Client: The target is a DUF6966 domain-containing protein from Gammaproteobacteria: MNRYESAVLILEEMATLLDMAGIQGWAESLRRVGSYNESEASVLYNTVLGMYGGSGSLSDIVLYHNGELLKEENNKFDELRSKLYLLCR

The starting nanobody, numbered sequentially, is: QVKLEESGGGSVQTGGSLRLTCAASGRPLSDYVVGWFRQAPGKEREFVSGIIRSGRKAGYADSVKGRFTISRDNAKNTVDLQMNSLKPEDTAIYYCAANRELILSDEPEEYDYWGQGTQVTVSS

Predicted starting complex, target first:
């Protein structure tokens, strides 16, 4: 698999975790970016990088369900978030 | 923990089709990213296709895109590889592999569980 394909797969896995946590606005945003085709890969990478940062960004997300921290899901999300950044940078 | 077993291999002529099945026991495959790899004589094991845990997205090697389709059936605890328009260069032992990690990978070293393999032979 190439860089673009890996990024698209990671975006979908992250969106699935966001759905489980009820963070549907972010899930939709990641799936929208994941719908770029391979000829648009540079736009995909730059759009994803713009989602990382400070308060309110993708970097700031923590997964809860009914007020309870989703420990295992957060560990998975943290790993995916780090790998996605490295792929897109 | 998860045990994988491939089936559906065999001999076919060029242009033929085969459907491989990776059946799992011990654990639900829905917890795993699943990949198909193949190894021809004298070559290294190479990625063929893989499917993420949700089943919403799949990856393919360039050499098989448009000819092979991966799918999962969580009720049967299986992952299938439909192989169409087979060519002699598709001749290999095909392995399914699983990883609890969320990232689909084309690197065999990242998979923790492996089946025993099934032979696919495509004649001219």
């Amino acid at each position: 698999m190439n860089r673009y394909e890996s990024a698209v797969l990671i975006l979908e896995e992250m969106a699935t975790l966001l759905d489980m946590a009820g963070i549907q606005g972010w899930a939709e945003s990641l799936r929208r970016v994941g719908s770029y085709n391979e000829s648009e890969a540079s736009v995909l990478y730059n759009t994803v990088l713009g989602m990382y940062g400070g308060s309110g960004s993708l970097s700031d997300i923590v997964l809860y369900h009914n007020g309870e921290l989703l420990k295992e899901e957060n560990n998975k999300f943290d790993e995916l978030r780090s790998k996605l950044y490295l792929l897109c940078r | 923990q998860v045990k994988l077993e491939e089936s559906g291999g065999g001999s076919v002529q060029t242009g033929g089709s085969l459907r491989l099945t990776c059946a799992a026991s011990g654990r639900p495959l829905s917890d795993y990213v699943v990949g198909w790899f193949r190894q021809a004589p004298g070559k290294e094991r190479e990625f063929v296709s893989g499917i993420i845990r949700s089943g919403r997205k799949a990856g393919y090697a360039d050499s098989v895109k448009g000819r092979f389709t991966i799918s999962r059936d969580n009720a049967k605890n299986t992952v299938d590889l439909q192989m169409n328009s087979l060519k002699p260069e598709d001749t290999a032992i095909y392995y399914c592999a699983a990883n609890r990690e969320l990232i689909l990978s084309d690197e065999p070293e990242e998979y923790d569980y492996w089946g025993q393999g099934t032979q696919v032979t495509v004649s001219s």

Consultant: All structures and outcomes here are computed by a model, and none is measured.

Client: The binder's Ile52, in CDR2, rests against the target's Leu9, Glu12 and Glu13. What does tyrosine in its place do?

Consultant: It comes out behind the starting design, our reference, in the prediction. The model cannot place the binder reliably, perhaps because the ring is too bulky to fit against the target's helix.

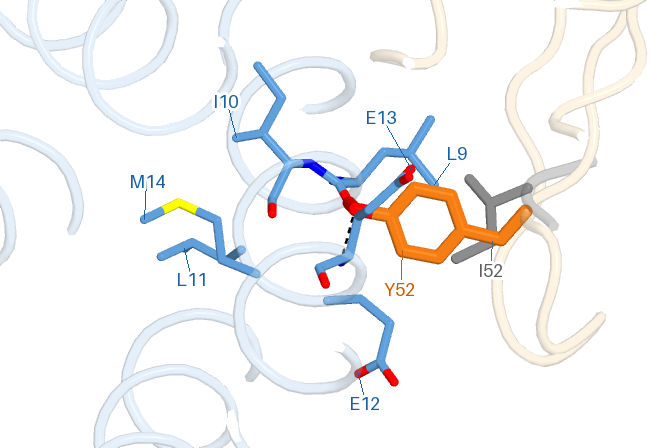
Tyrosine in place of Ile52 near target Leu9, Glu12 and Glu13, with the old side chain gray, the new one orange and the target's residues blue. Here and below, any dashes link polar atoms that lie close in one sampled model; a bond that most other predictions lack is treated as absent in the text.

Client: Val33, in the binder's CDR1, only grazes target Glu13. What about asparagine there?

Consultant: That is predicted to be harmless, with no gain, so the reference stays. Asn33 grazes Glu13 too. Elsewhere, binder Tyr60 gains a backbone hydrogen bond to target Glu5, while binder Lys57 leaves target Leu9.

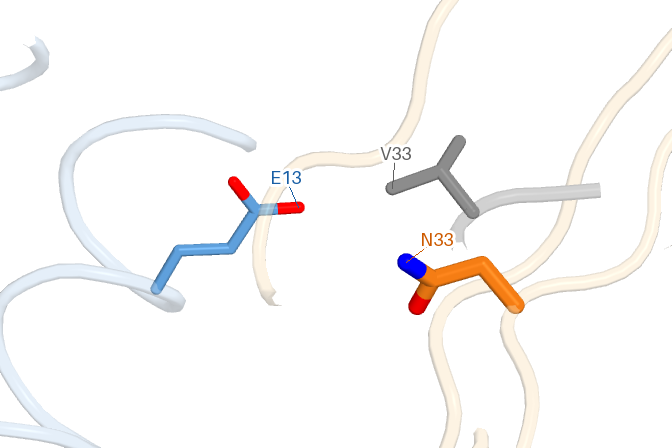
Asparagine in place of Val33, beside target Glu13.

Client: Binder Lys57, in CDR2, lies against target Val8, Leu9 and Glu12. Suppose we put phenylalanine there, with threonine in place of Ile52?

Consultant: The pair is expected to reduce affinity. No dependable binding arrangement emerges. One substitution removes a positive charge near Glu12 and the other trims a hydrophobic contact, so either could be responsible.

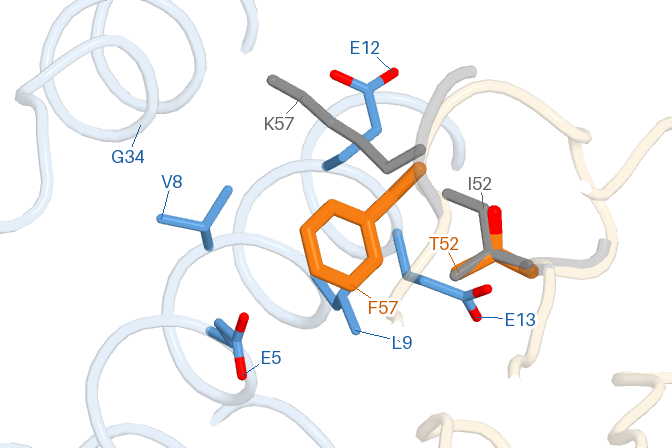
Phenylalanine in place of Lys57 and threonine in place of Ile52, laid onto the earlier pose near target Val8, Leu9, Glu12 and Glu13.

Client: And isoleucine in place of the binder's Ser54, a CDR2 residue that brushes target Glu12 and Thr16?

Consultant: By the model, that design is less likely to bind. Its position on the target becomes uncertain; a larger, wholly nonpolar side chain may suit this polar spot poorly.

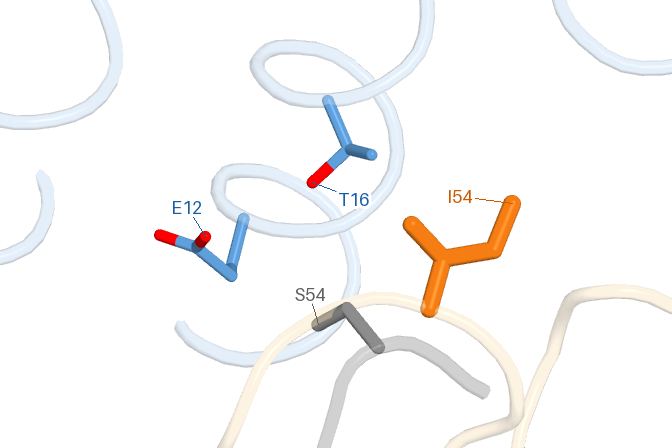
Isoleucine in place of Ser54, near target Glu12 and Thr16.

Client: Returning to the two binder residues over target Leu9 and Glu12, what about serine in place of Ile52, with phenylalanine in place of Lys57?

Consultant: This combination is predicted to be harmful, and it yields no trustworthy pose. Both pairings share Phe57, but both also remove Ile52, so the cause remains unresolved.

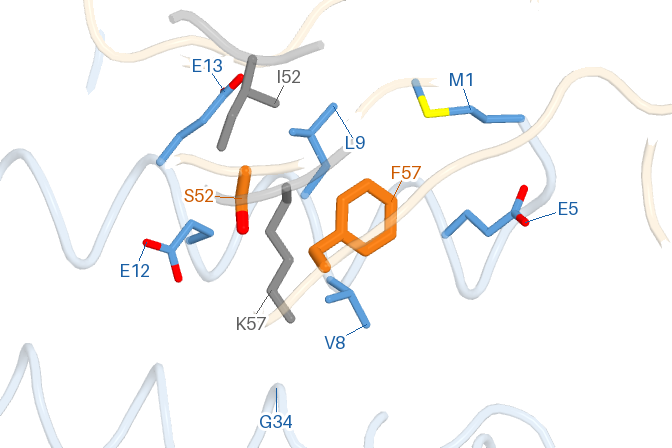
Phenylalanine in place of Lys57 and serine in place of Ile52, near target Val8, Leu9, Glu12 and Glu13.

Client: Arg100, in the binder's CDR3, forms a salt bridge with target Glu72. What happens with serine instead?

Consultant: Predicted affinity is about the same, and the reference stands. Ser100 makes no lasting target contact, so the bridge seems dispensable here. Charge pairs exposed to water often contribute little.

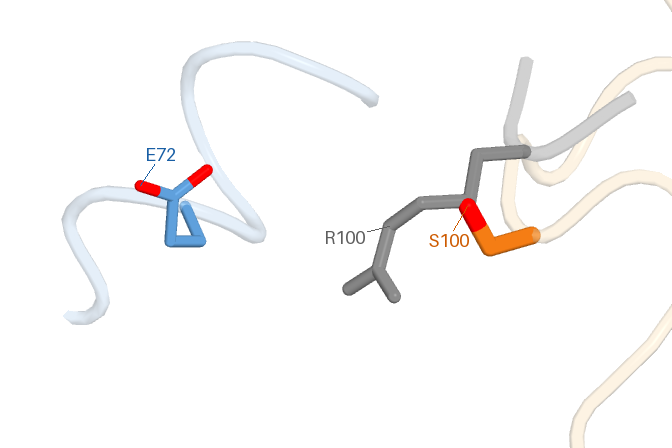
Serine in place of Arg100, with target Glu72.

Client: How about threonine in place of Ala58, in the binder's CDR2, which just reaches target Leu9?

Consultant: The prediction puts it behind the reference. The model loses confidence in the docking. A branched side chain may crowd this spot, though so slight an original contact explains little.

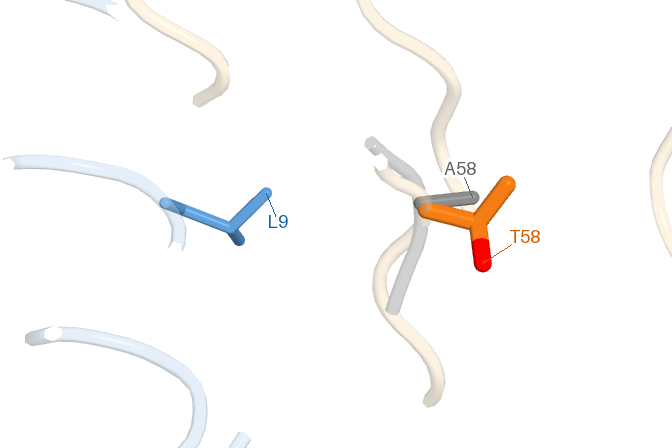
Threonine in place of Ala58, near target Leu9.

Client: Binder Leu102, in CDR3, leans on target Lys76. Does isoleucine in its place matter?

Consultant: It comes out level in the prediction and is not kept. Ile102 has no consistent contact with the target, which suggests that leaning on Lys76 adds little.

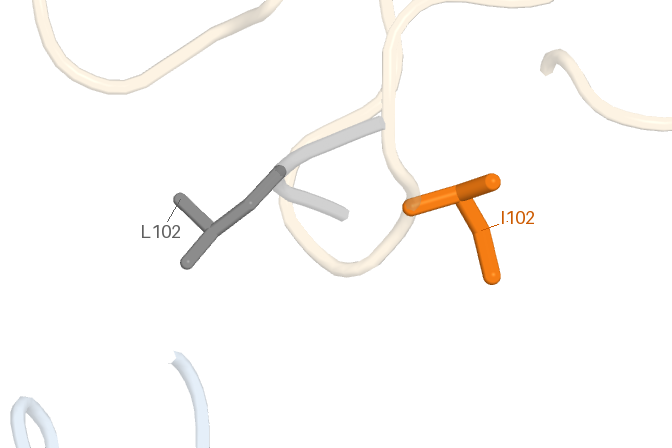
Isoleucine in place of Leu102, with the old binder laid onto the new pose and no target residue close enough to draw.

Client: What about threonine in place of binder Ser54, at the fringe of target Glu12 and Thr16?

Consultant: No real change in affinity is expected, so Ser54 stays. Thr54 does settle against Thr16. Unlike isoleucine, it is small and keeps a hydroxyl, which may be why it is tolerated.

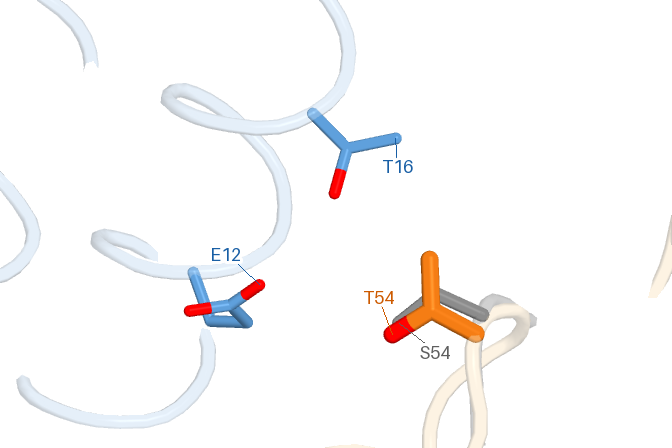
Threonine in place of Ser54, near target Glu12 and Thr16.

Client: And proline in place of binder Lys57, which covers target Val8, Leu9 and Glu12?

Consultant: The model rates this design less likely to bind. It finds no convincing placement. Proline lacks lysine's reach and charge and constrains the backbone, any of which could matter.

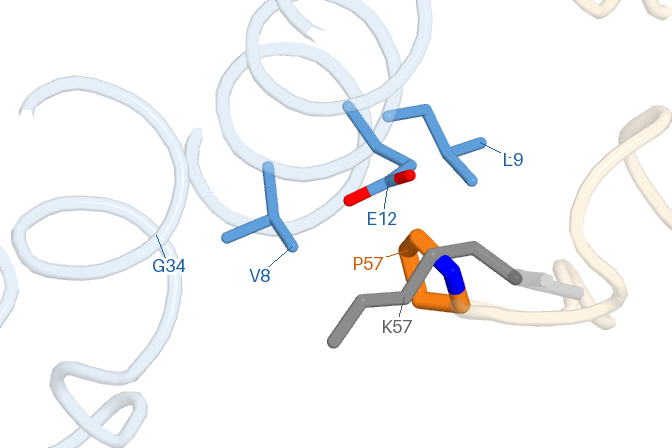
Proline in place of Lys57, near target Val8, Leu9 and Glu12.

Client: In the binder's CDR3, Leu104 contacts target Met1 and Leu9, and Ser105 skims Met1. What of tyrosine in place of Leu104 with glycine in place of Ser105?

Consultant: Together they are predicted to be harmful. The complex is too uncertain to read contacts from. The ring might crowd the site, or glycine might loosen the loop.

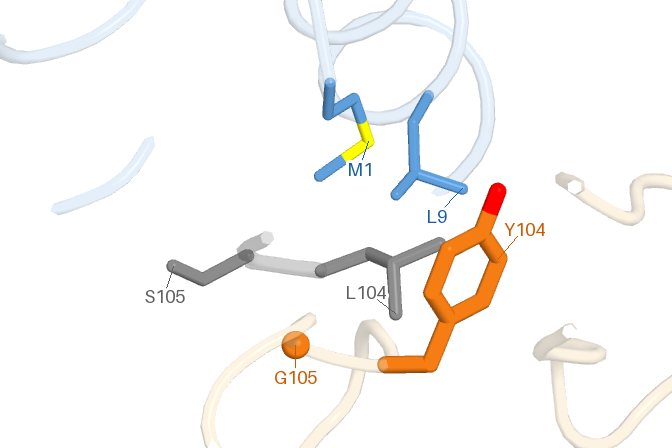
Tyrosine in place of Leu104 and glycine in place of Ser105, near target Met1 and Leu9.

Client: What does glycine do in place of binder Leu102, the residue against target Lys76?

Consultant: It comes out ahead in the prediction and becomes the reference. Gly102 only brushes target Glu79, and binder Lys57 loses its contact with target Leu9. Those contacts don't explain the gain; glycine's backbone freedom may let CDR3 sit more comfortably.

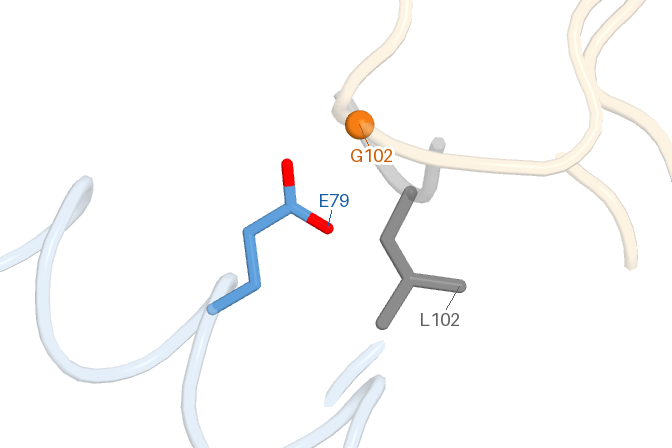
Glycine in place of Leu102 near target Glu79, with the old binder laid onto the new pose.

Client: Next door, binder Ile103 nestles among target Ile10, Leu80 and Lys83. With Gly102 kept, what about valine in place of Ile103?

Consultant: That is expected to enhance affinity greatly, and the reference now carries both substitutions. Val103 keeps all three partners. Binder Arg53 comes to rest on target Glu13, while binder Asp106 stops pressing against target Met1. Being one carbon smaller, valine may fit this largely hydrophobic patch better and let CDR2 settle.

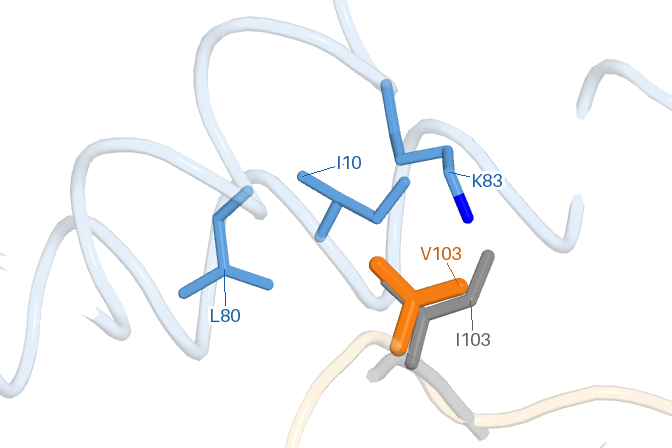
Valine in place of Ile103, among target Ile10, Leu80 and Lys83.

Client: On that reference, what about alanine in place of binder Val33, still in faint contact with target Glu13?

Consultant: It falls far behind in the prediction. Ala33 has no persistent target contact, and two salt bridges disappear: binder Arg53 to target Glu13, and binder Arg100 to target Glu72. Added contacts with target Leu9 and Met1 don't compensate. Val33 may support neighboring loops, a job the similarly sized asparagine could perhaps do in the starting design.

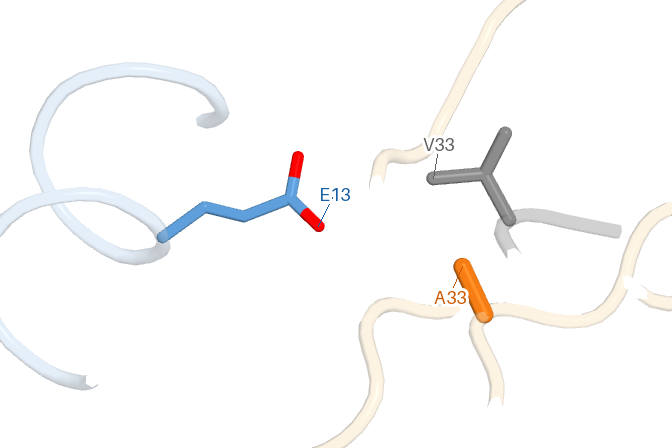
Alanine in place of Val33, near target Glu13.

Client: Binder Leu104 now rests on target Met1, and Ile52 still spans target Leu9, Glu12 and Glu13. What about phenylalanine in place of Leu104 with threonine in place of Ile52?

Consultant: A reduction in affinity is expected. Phe104 reaches both Met1 and Leu9, but Thr52 loses Leu9 and the binder shifts. CDR2 gains hydrogen bonds to target Glu12 and Gly34, while binder Phe47 leaves Met1 and binder Arg53 no longer lies against Glu13. The shift may cost more than it brings, though neither substitution can be singled out.

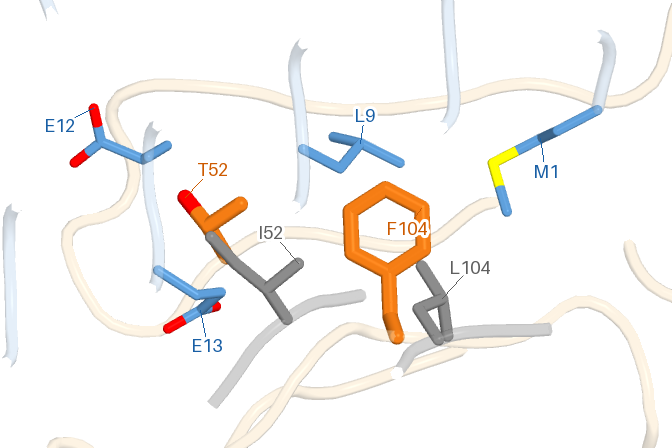
Threonine in place of Ile52 and phenylalanine in place of Leu104, near target Met1, Leu9, Glu12 and Glu13.

Client: Binder Asp106 hydrogen-bonds to the backbone of target Met1, the residue Leu104 touches. What about tryptophan in place of Asp106 with valine in place of Leu104?

Consultant: The pair is predicted to be helpful, and both join the reference. Val104 contacts Met1 and Leu9, and Trp106 lies against Met1. Binder Tyr60 gains a backbone-to-backbone hydrogen bond with Met1, binder Glu110 forms a salt bridge with target Lys83, and binder Arg53 rests on target Lys76. Better hydrophobic cover for Met1 is a plausible reason, but the credit cannot be divided.

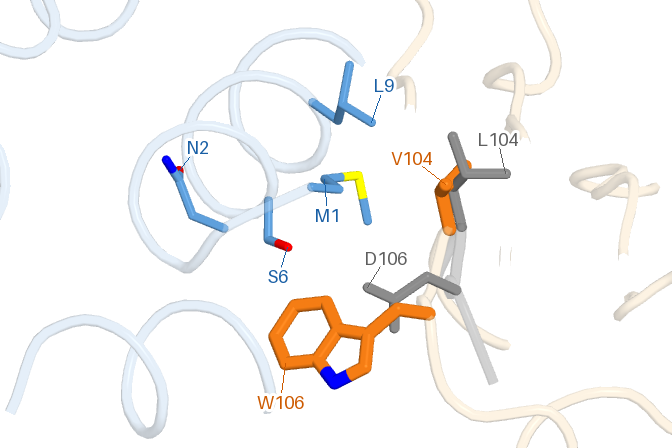
Valine in place of Leu104 and tryptophan in place of Asp106, near target Met1, Asn2, Ser6 and Leu9.

Client: How does methionine fare in place of binder Ile52, over target Leu9, Glu12 and Glu13?

Consultant: By the model, it is far less likely to bind. No reliable complex results. Methionine is hydrophobic too, but longer and unbranched, so isoleucine's shape probably matters, in keeping with the tyrosine result.

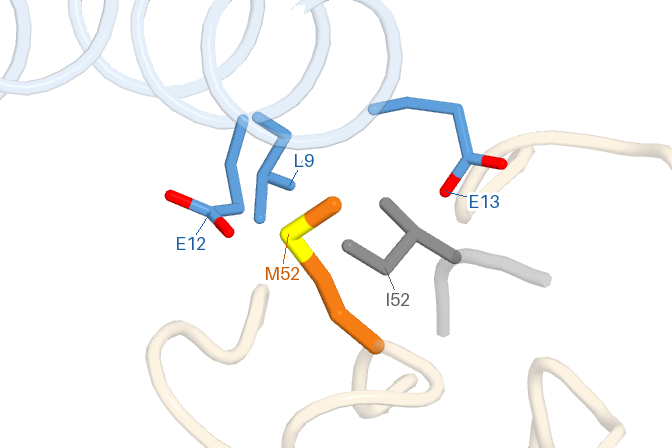
Methionine in place of Ile52, near target Leu9, Glu12 and Glu13.

Client: Binder Val33 and Ser105 lightly touch target Glu13 and Met1, respectively. What about threonine in place of Val33 with alanine in place of Ser105?

Consultant: The prediction leaves this design far behind. Ala105 still skims Met1. Thr33 hydrogen-bonds to Glu13, but binder Arg53 loses its backbone hydrogen bond and close fit with that glutamate. Threonine may compete for Glu13, although an effect of Ala105 cannot be excluded.

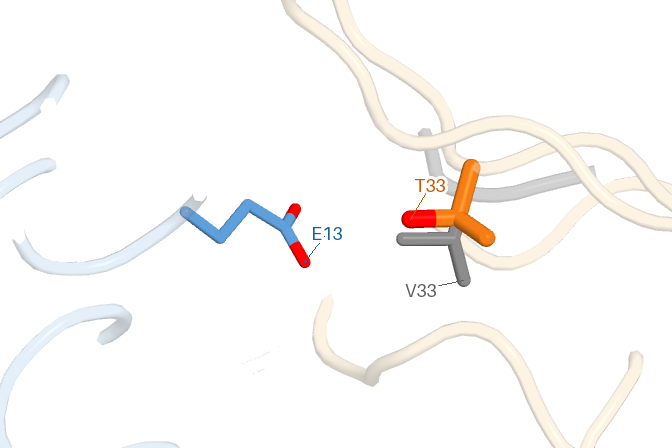
Threonine in place of Val33, beside target Glu13.

Client: Binder Arg53, in CDR2, holds target Glu13 through a salt bridge, a backbone hydrogen bond and close packing, and lies against the like-charged target Lys76. What does lysine in its place do?

Consultant: It is expected to reduce affinity sharply. The model can no longer settle on a pose. Charge alone seems insufficient; arginine's longer reach and flat, multiply hydrogen-bonding tip probably matter.

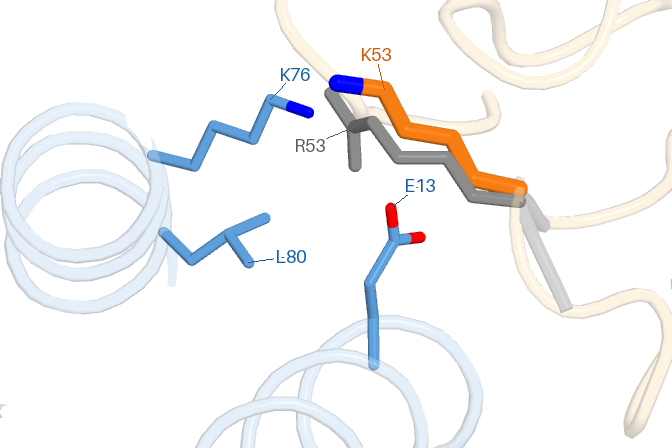
Lysine in place of Arg53, near target Glu13, Lys76 and Leu80.

Client: Which design is best overall?

Consultant: The one with glycine in place of Leu102, valine in place of Ile103, valine in place of Leu104 and tryptophan in place of Asp106. It comes out far ahead of the start in the prediction, with a confidently modelled interface.

Its sequence is: QVKLEESGGGSVQTGGSLRLTCAASGRPLSDYVVGWFRQAPGKEREFVSGIIRSGRKAGYADSVKGRFTISRDNAKNTVDLQMNSLKPEDTAIYYCAANREGVVSWEPEEYDYWGQGTQVTVSS

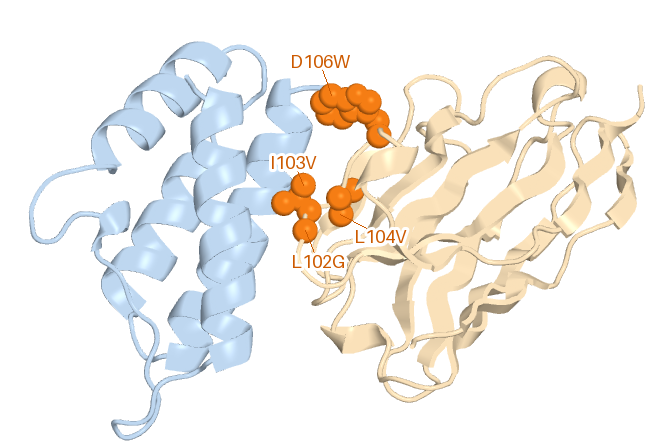
The whole final complex, with the target pale blue, the binder pale orange and side chains that differ from the start as orange spheres.

Client: So what does this target want from a binder?

Consultant: The predictions favor compact hydrophobic side chains against its helices: binder Val103 among target Ile10, Leu80 and Lys83, and binder Ile52 over target Leu9, Glu12 and Glu13. They prefer glycine at binder position 102. Around target Met1 they favor Val104 and Trp106 as a pair, alongside the binder's Phe47 and Tyr60 backbone.

The target's acidic residues are met by positive ones, with the clearest evidence for binder Arg53 at Glu13. Binder Arg56 and Lys57 meet Glu12, and Lys65 pairs with Glu5, while Arg100's bridge to Glu72 seems optional, at least in the starting design.

The predictions argue against replacing binder Ile52, Arg53 or Lys57, shrinking Val33, or putting isoleucine at 54 or threonine at 58. Aromatic rings at 104 also fare poorly, though only in combinations. Above all, they favor preserving Arg53's hold on Glu13, since designs that gain contacts while loosening it fall behind.